# Editing an antibody Fv against a DUF305 protein

The target is a DUF305 domain-containing protein from an unclassified Azospirillum.

Target sequence: MVQGGSMSNSPGSQAMMGSMRKMQQSMMTQPMTGDTDHDFASLMREHHRGAVDMARAELQNGRDPELQKLARKIITGQEKEIGQLGRWLACHLAKPLQS

Starting Fv, numbered sequentially along each chain: VH: EVQLVESGGGLVQPGGSLRLSCAASGFDEDNPYVHWVRQAPGKGLEWVASISLWSGYTYYADSVKGRFTISADTSKNTAYLQMNSLRAEDTAVYYCARTKFFEDSTSLWLLAYWGQGTLVTVSS VL: DIQMTQSPSSLSASVGDRVTITCRASQSINNNFAWYQQKPGKAPKLLIYSASNLYSGVPSRFSGSRSGTDFTLTISSLQPEDFATYYCQQENIYSVTFGQGTKVEIK

Structure prediction before any mutation:
């Protein structure tokens, strides 16, 4: 992400760029374990949080009816998946390795 | 039928704490949002906090950030508002509200369902 | 933050009058806007969602409209049961703001 000399002057575009920056930072700070299932769940949850934030910016600032319907579907679908990924991570971390 | 029942209100001294509960029943809605809205005596409505039961995201009004925590136990169909460092201006009836999605709307936080409210009084 | 400026703060009208209440958002909120009715001692009830859609069971004498950031609630022929306080609401995913309310009194 480049914070640079050309920023959108619309509130919607600014909100989307902010969401992208937060998502990238959050994904970069996830510890990678080498376990593909864990790393997928961890990274995908952060990706979904960013997508939800972008879709919320569309609902607040956008005008196109088709994109607004899609944005609501993105939010509801990906919030469910965020919950599923989070529960998997908590359950996986809560179970001890067999001794 | 949808019912929301708040509890846990009462009299507390400034600086004290209370935990409010909102028990839900009869929900068949595919909508995850729970809200707390308060109303000081003789005053208007003020949104306090919201949570998504799916994602766990929480949202707070600036007036309560850092002092209040919204949470939920989905196995009990109950949301909570932990209120710490209470001030006189927190005195209000606290309503629990739930959202409804409408097919002809893209709005996410339409407060279609409300409880009866629980009174919190913060006074010496 | 999005501010909702509601007017008037109170009004008195006779049964049968046309009543208009306005609410202005400090910035664009599209149709993320609702009206609520609250009677003394009761919780608010949703009246109108998405600026102009009547919620189930709301009488057709209630209507809502939007022009840019200006929103209007109209009661075409005021009835005795319409004595209440009316609140507008914007619903930004990151925050919710209510107007300060309009108390409608029947003469």
């Amino acid at each position: 992400m480049v914070q640079g000399g050309s920023m959108s002057n619309s509130p919607g575009s600014q909100a989307m760029m902010g969401s992208m920056r937060k998502m990238q930072q959050s994904m970069m700070t996830q510890p990678m374990t080498g376990d593909t299932d864990h790393d997928f769940a961890s990274l995908m949850r952060e990706h979904h949080r960013g997508a939800v934030d972008m879709a919320r910016a569309e609902l607040q600032n956008g005008r196109d009816p088709e994109l607004q319907k899609l944005a609501r579907k993105i939010i509801t679908g990906q919030e469910k998946e965020i919950g599923q990924l989070g529960r998997w991570l908590a359950c996986h971390l809560a179970k001890p390795l067999q001794s | 039928e949808v019912q929301l029942v708040e509890s846990g209100g009462g009299l507390v001294q400034p600086g004290g704490s209370l935990r409010l509960s909102c028990a839900a029943s009869g929900f068949d809605e595919d909508n995850p949002y729970v809200h707390w809205v308060r109303q000081a005596p003789g005053k208007g409505l003020e949104w306090v906090a919201s949570i998504s039961l799916w994602s766990g995201y929480t949202y707070y009004a600036d007036s309560v950030k850092g002092r209040f925590t919204i949470s939920a136990d989905t196995s009990k169909n109950t949301a909570y508002l932990q209120m710490n460092s209470l001030r006189a201006e927190d005195t209000a009836v606290y309503y629990c509200a739930r959202t409804k999605f409408f097919e002809d709307s893209t709005s996410l936080w339409l407060l279609a369902y409300w409880g009866q409210g629980t009174l919190v009084t913060v006074s010496s | 933050d999005i501010q909702m400026t509601q007017s008037p703060s109170s009004l008195s009208a006779s049964v049968g009058d046309r009543v208009t209440i306005t609410c202005r958002a400090s910035q664009s909120i599209n149709n993320n806007f609702a009206w609520y009715q609250q009677k003394p001692g009761k919780a608010p009830k949703l009246l109108i969602y998405s600026a102009s859609n009547l919620y189930s069971g709301v009488p057709s004498r209630f209507s809502g409209s939007r022009s840019g950031t200006d929103f209007t609630l109209t009661i075409s022929s005021l009835q005795p049961e319409d004595f209440a306080t009316y609140y507008c609401q914007q619903e930004n995913i990151y925050s919710v703001t209510f107007g300060q309310g309009t108390k409608v009194e029947i003469k």

Every structure here, and every verdict on whether an edit strengthens, weakens or maintains binding, is computed rather than measured.

## The heavy loops and target R72 to K80

What does heavy F102->L do to the starting design?

Predicted binding is essentially unchanged, and the edit is not kept. Both residues hydrogen-bond to target R72 through their backbone, which probably explains why the swap matters little. Elsewhere, heavy Y59 loses target R56, while new contacts include a backbone hydrogen bond from light S28 to target Q60.

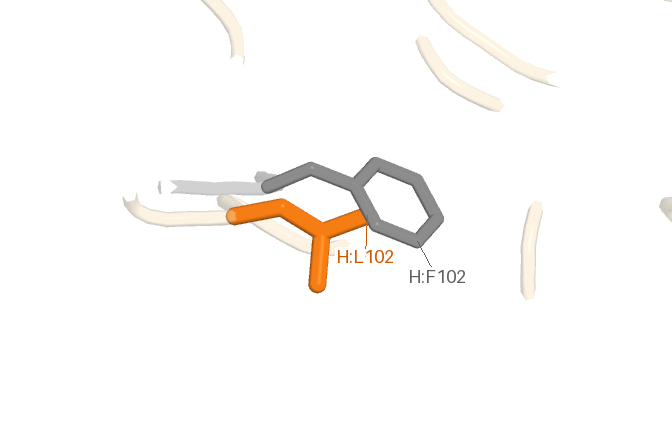
Heavy F102->L, with the old side chain gray and the new one orange; target residues, blue in close-ups, are too distant to appear. The close-ups each come from a single predicted structure, whose polar contacts are dashed; only those that persist from model to model count as bonds in the text.

How do heavy S52->P, heavy Y57->N and light N32->T fare together?

The variant scores far below the starting design. Beforehand, heavy S52 hydrogen-bonds to target E79, heavy Y57 rests against target R49, and light N32 grazes target L59. The variant cannot be placed reliably, so its contacts are unknown. Proline lacks serine's hydroxyl, one possible cause of the loss.

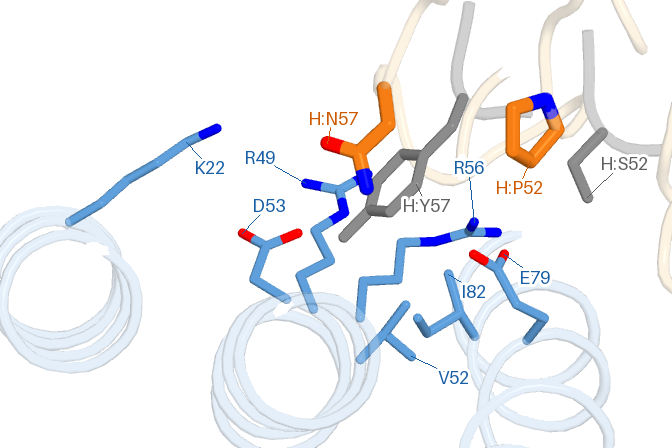
Heavy Y57->N and S52->P, with target residues including R49, E79 and I82.

Does heavy S55->N make a difference?

It scores about level with the starting design, which stays. Serine lies against target E79 and I82, whereas asparagine keeps only I82. The hydrogen bonds from heavy S52 to target E79 and heavy Y59 to target R56 disappear, perhaps offset by one from the heavy W54 backbone to target R87.

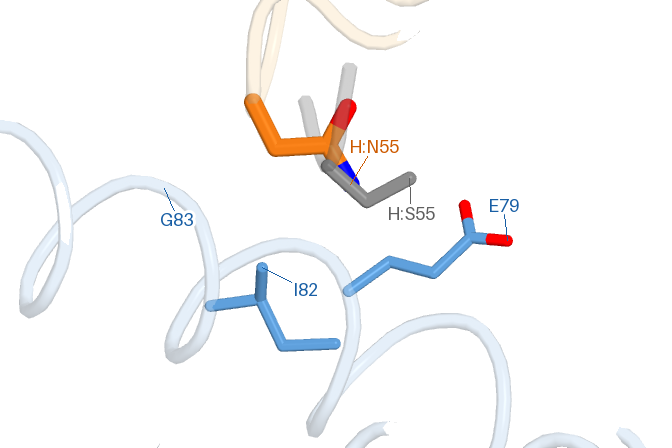
Heavy S55->N beside target E79, I82 and G83.

What follows from combining heavy Y33->N, S52->Y and W54->D?

The result is a large predicted loss. All three original residues meet target E79: heavy Y33 and S52 hydrogen-bond to it, and heavy W54 covers it along with target T76 and K80. No dependable pose emerges, but disturbing so much around one glutamate is a plausible cause.

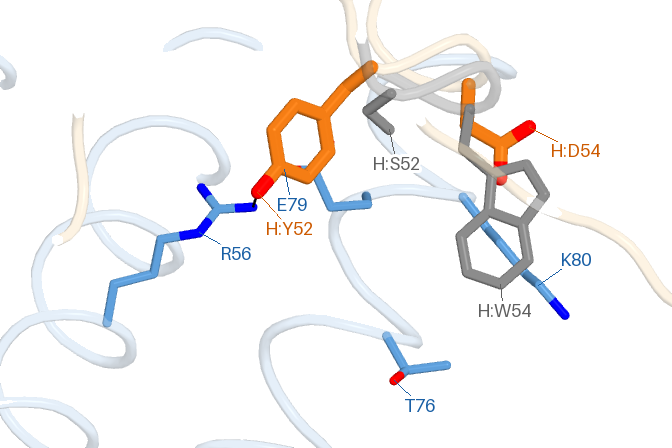
Heavy W54->D and S52->Y near target R56, T76, E79 and K80.

How does the calculation treat heavy F101->L?

The edit is favored by the calculation and is carried forward. Phenylalanine presses against target R72 and T76, while the smaller leucine only brushes them. Heavy T106 also loses target K69. These contacts do not explain the gain, though the ring may be an awkward fit against the helix.

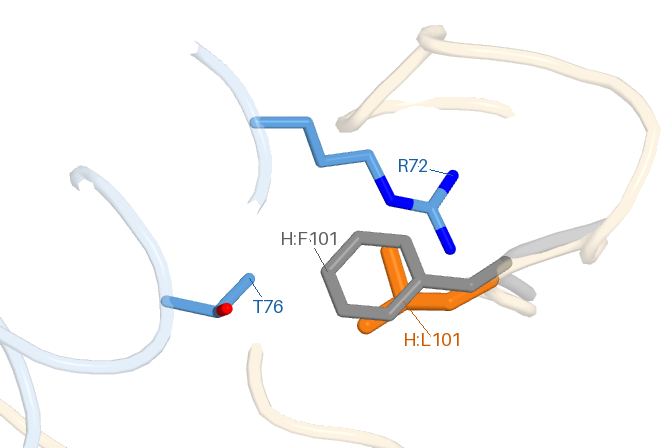
Heavy F101->L beside target R72 and T76.

What happens with heavy D30->S, S55->D and L108->N?

Predicted affinity is much lower than for the best design so far. In that design, heavy D30 has no stable partner, heavy S55 touches target E79 and I82, and heavy L108 nestles against target L59, R72 and I75. The new pose is uncertain. An acid beside target E79, or a polar amide on a largely hydrophobic patch, could be responsible.

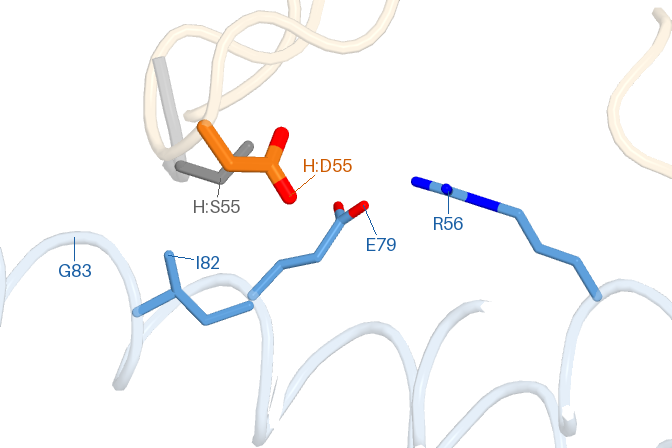
Heavy S55->D with target R56, E79, I82 and G83.

## Both chains, from target L59 to K80

Where do heavy Y57->H, heavy S107->T and light N30->D leave the design?

Predicted binding is reduced. In the best design so far, heavy Y57 lies against target R49 and I82, the heavy S107 backbone bonds to target R72, and light N30 hydrogen-bonds to the backbone of target L59, Q60 and G62. Aspartate lacks asparagine's side-chain hydrogen-bond donor, which may matter, but there is no trustworthy pose to check.

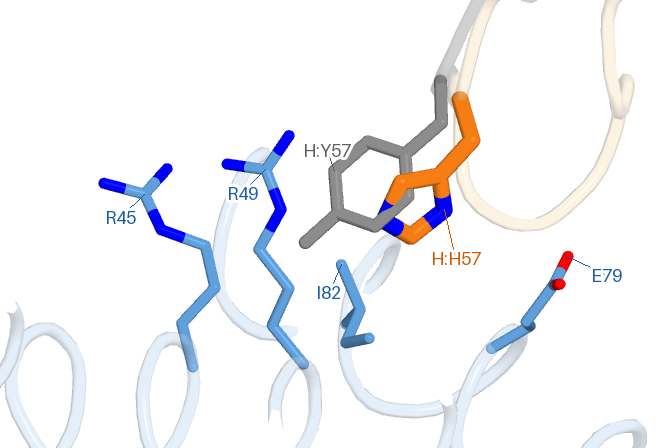
Heavy Y57->H, overlaid on the earlier design's pose, with target R45, R49, E79 and I82.

What is the effect of heavy S52->Y, W54->D and S107->E?

The calculation strongly disfavors them. The edited positions previously hold target E79 and its neighbors and supply a backbone bond to target R72; the new contacts are unresolved. A bulky tyrosine may not fit where heavy S52 sits, although no edit is isolated.

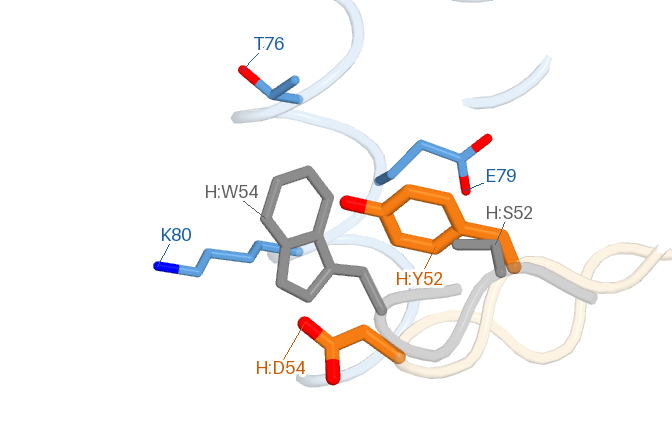
Heavy W54->D and S52->Y with target T76, E79 and K80.

And heavy W54->D with light N32->L and light I93->E?

This is a predicted gain, and all three edits are kept. Heavy D54 gives up tryptophan's contact with target T76 but stays against E79 and forms a salt bridge with K80. Light L32 trades a hydrogen bond to the target L59 backbone for packing against L59 and Q60. Light E93 skims target Q60, whereas isoleucine touched target R56.

Charge pairing and hydrophobic packing may both contribute. The earlier variants with heavy W54->D also carried heavy S52->Y, suggesting that the aspartate's companions were the trouble.

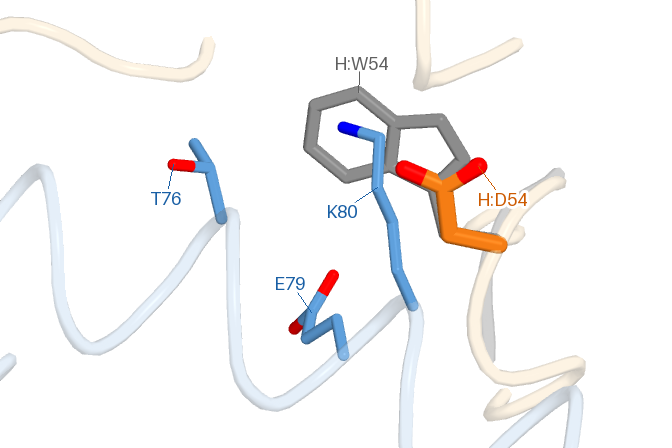
Heavy W54->D beside target T76, E79 and K80.

In this new background, what does heavy F102->L do?

Predicted affinity holds about steady, and the edit is set aside. The backbone bond to target R72 survives again. The salt bridge from heavy D54 to target K80 drops out, which cautions against crediting it alone for the preceding gain.

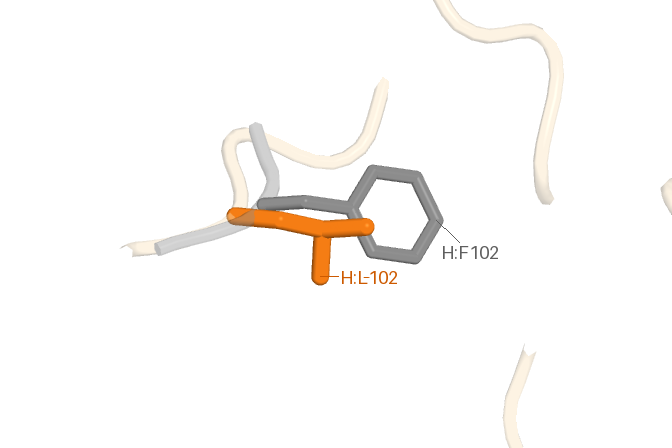
Heavy F102->L, with no target residue near enough to draw.

How does a variant with heavy Y33->N, heavy L101->I and light L32->I compare?

It scores far below the best design so far and has no reliable pose. Heavy Y33 both packs against target E79 and hydrogen-bonds to it, and asparagine may be too short for that job. Isoleucine's branching could also disturb the packing of light L32 on target L59 and Q60, or the glancing fit of heavy L101 by target R72 and T76.

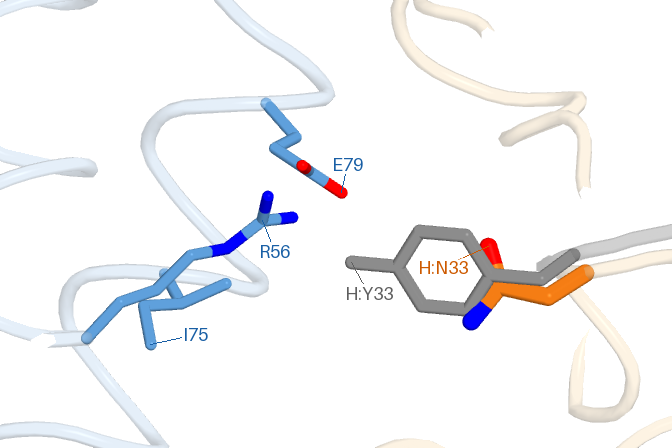
Heavy Y33->N with target R56, I75 and E79.

What comes of heavy F102->L alongside light N53->K and light N92->G?

Predicted binding is improved, making this the best design so far. Heavy L102 retains the backbone bond to target R72, and light position 53 has no lasting contact before or after. Light G92 barely reaches target Q60, where asparagine packed, and the light S28 backbone gains a bond to Q60.

Heavy F102->L alone was neutral twice, so the light edits or the combination probably matter. Glycine may make room for target Q60, but the light S28 bond also appeared in a neutral variant, so the contacts leave the cause open.

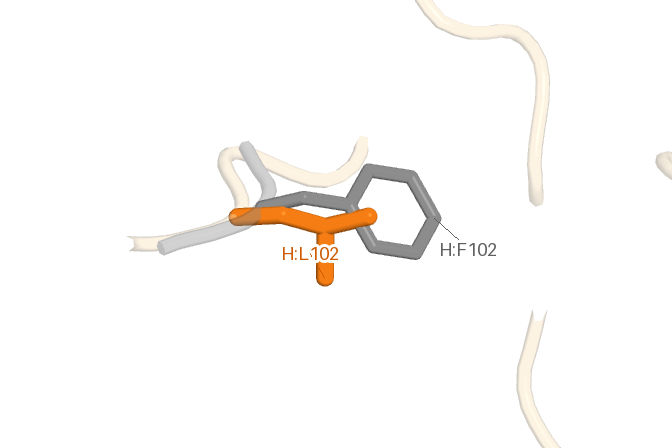
Heavy F102->L, with no target residue within drawing range.

## Around heavy CDR-H2 and light CDR-L1

How are heavy S52->G, heavy L102->T and light L32->D judged?

They bring a large predicted loss, with no settled pose. Glycine removes the hydroxyl that bonds to target E79, and aspartate puts a charge where leucine met target L59 and Q60. Either seems a likelier cause than the edit at heavy 102, which reaches target R72 through its backbone.

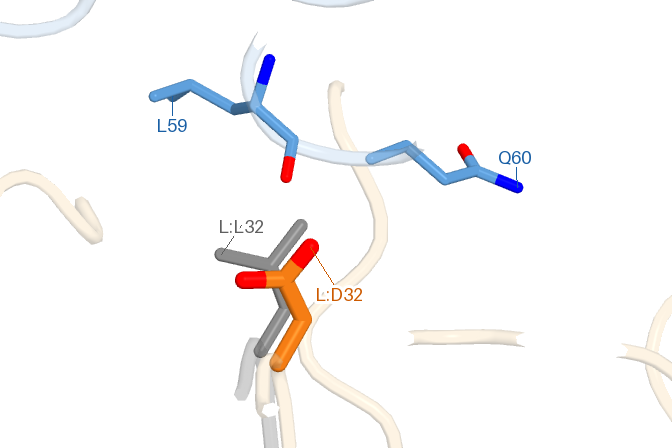
Light L32->D, overlaid on the earlier design's pose, with target L59 and Q60.

Does heavy Y57->L shift the prediction?

Predicted binding stays about the same, so tyrosine remains. Leucine keeps the contact with target R49 and loses the one with target I82. The ring therefore appears dispensable when another hydrophobic side chain takes its place.

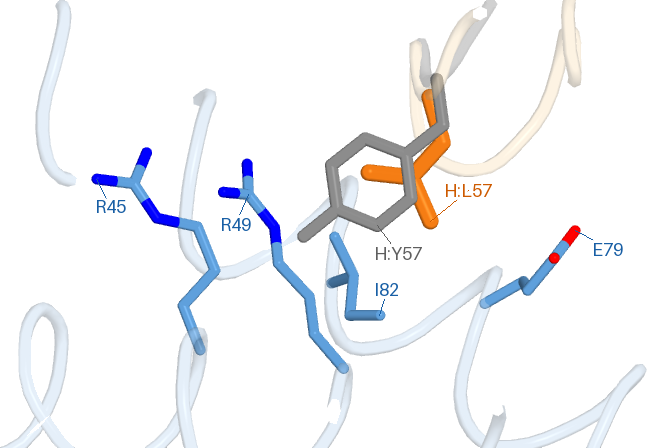
Heavy Y57->L with target R45, R49, E79 and I82.

What about heavy Y33->L, heavy L102->T and light I29->R?

Predicted affinity is far lower. Heavy L33 loses tyrosine's hold on target E79, while heavy T102 keeps the backbone bond to target R72. Light I29 only grazed target Q60; arginine lies against target P11 and N61, and light S28 and N30 lose contacts with target Q60 and G62. New contacts, including a hydrogen bond from heavy S55 to target E79, apparently cannot compensate.

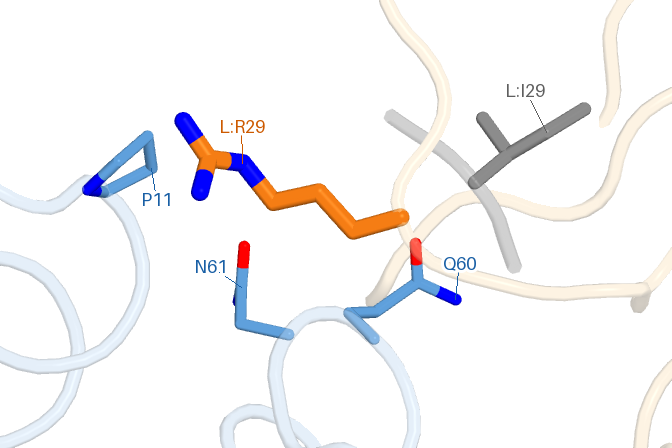
Light I29->R, with the old binder overlaid on the new pose, near target P11, Q60 and N61.

What results from heavy S52->H, heavy S107->V and light N30->I?

The variant is strongly disfavored by the calculation. Heavy H52 still hydrogen-bonds to target E79, but heavy Y33 and D54 stop packing there and the salt bridge to target K80 is lost, suggesting crowding. Heavy V107 loses the backbone bond to target R72. Light I30 touches target N61 but forfeits asparagine's hydrogen bonds to the target backbone. Any of these could contribute.

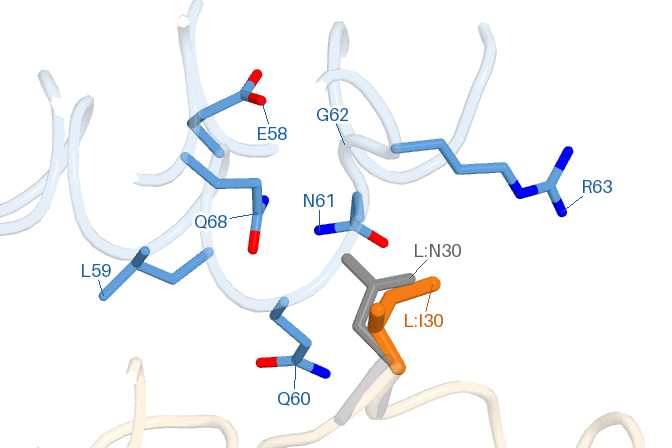
Light N30->I with target residues including L59, Q60, N61 and G62.

## The whole interface

The best design overall carries heavy W54->D, F101->L and F102->L with light N32->L, N53->K, N92->G and I93->E. It scores far above the start, and its interface is modelled with moderate confidence.

Final sequence: VH: EVQLVESGGGLVQPGGSLRLSCAASGFDEDNPYVHWVRQAPGKGLEWVASISLDSGYTYYADSVKGRFTISADTSKNTAYLQMNSLRAEDTAVYYCARTKLLEDSTSLWLLAYWGQGTLVTVSS VL: DIQMTQSPSSLSASVGDRVTITCRASQSINNLFAWYQQKPGKAPKLLIYSASKLYSGVPSRFSGSRSGTDFTLTISSLQPEDFATYYCQQEGEYSVTFGQGTKVEIK

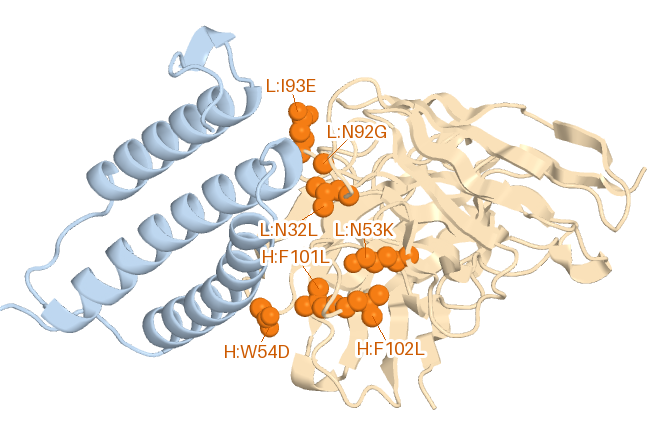
The final complex, with the target pale blue, the binder pale orange and side chains that differ from the start as orange spheres.

At target E79, the predictions favor the hydrogen-bond donors heavy Y33 and the small heavy S52. Every variant replacing either scores far lower, though always with other edits present. Nearby, acidic heavy D30 and D54 pair with target K80, and either tyrosine or leucine at heavy 57 covers target R49.

Target R72 is held by the backbones of heavy 102, 105 and 107, with hydrophobic heavy L108 against it and target I75. Leucine is preferred to phenylalanine at heavy 101, the only gain traced to a single edit.

Around target L59 and Q60, the predictions favor an amide at light 30 to bond with the target backbone and a leucine at light 32 for packing, while light Y94 meets target D53 and R56. As far as combined edits can show, they argue against bulk at heavy 52, losing the hydroxyls at heavy 33 and 52, replacing light N30, and putting polar side chains in place of heavy L108 or light L32.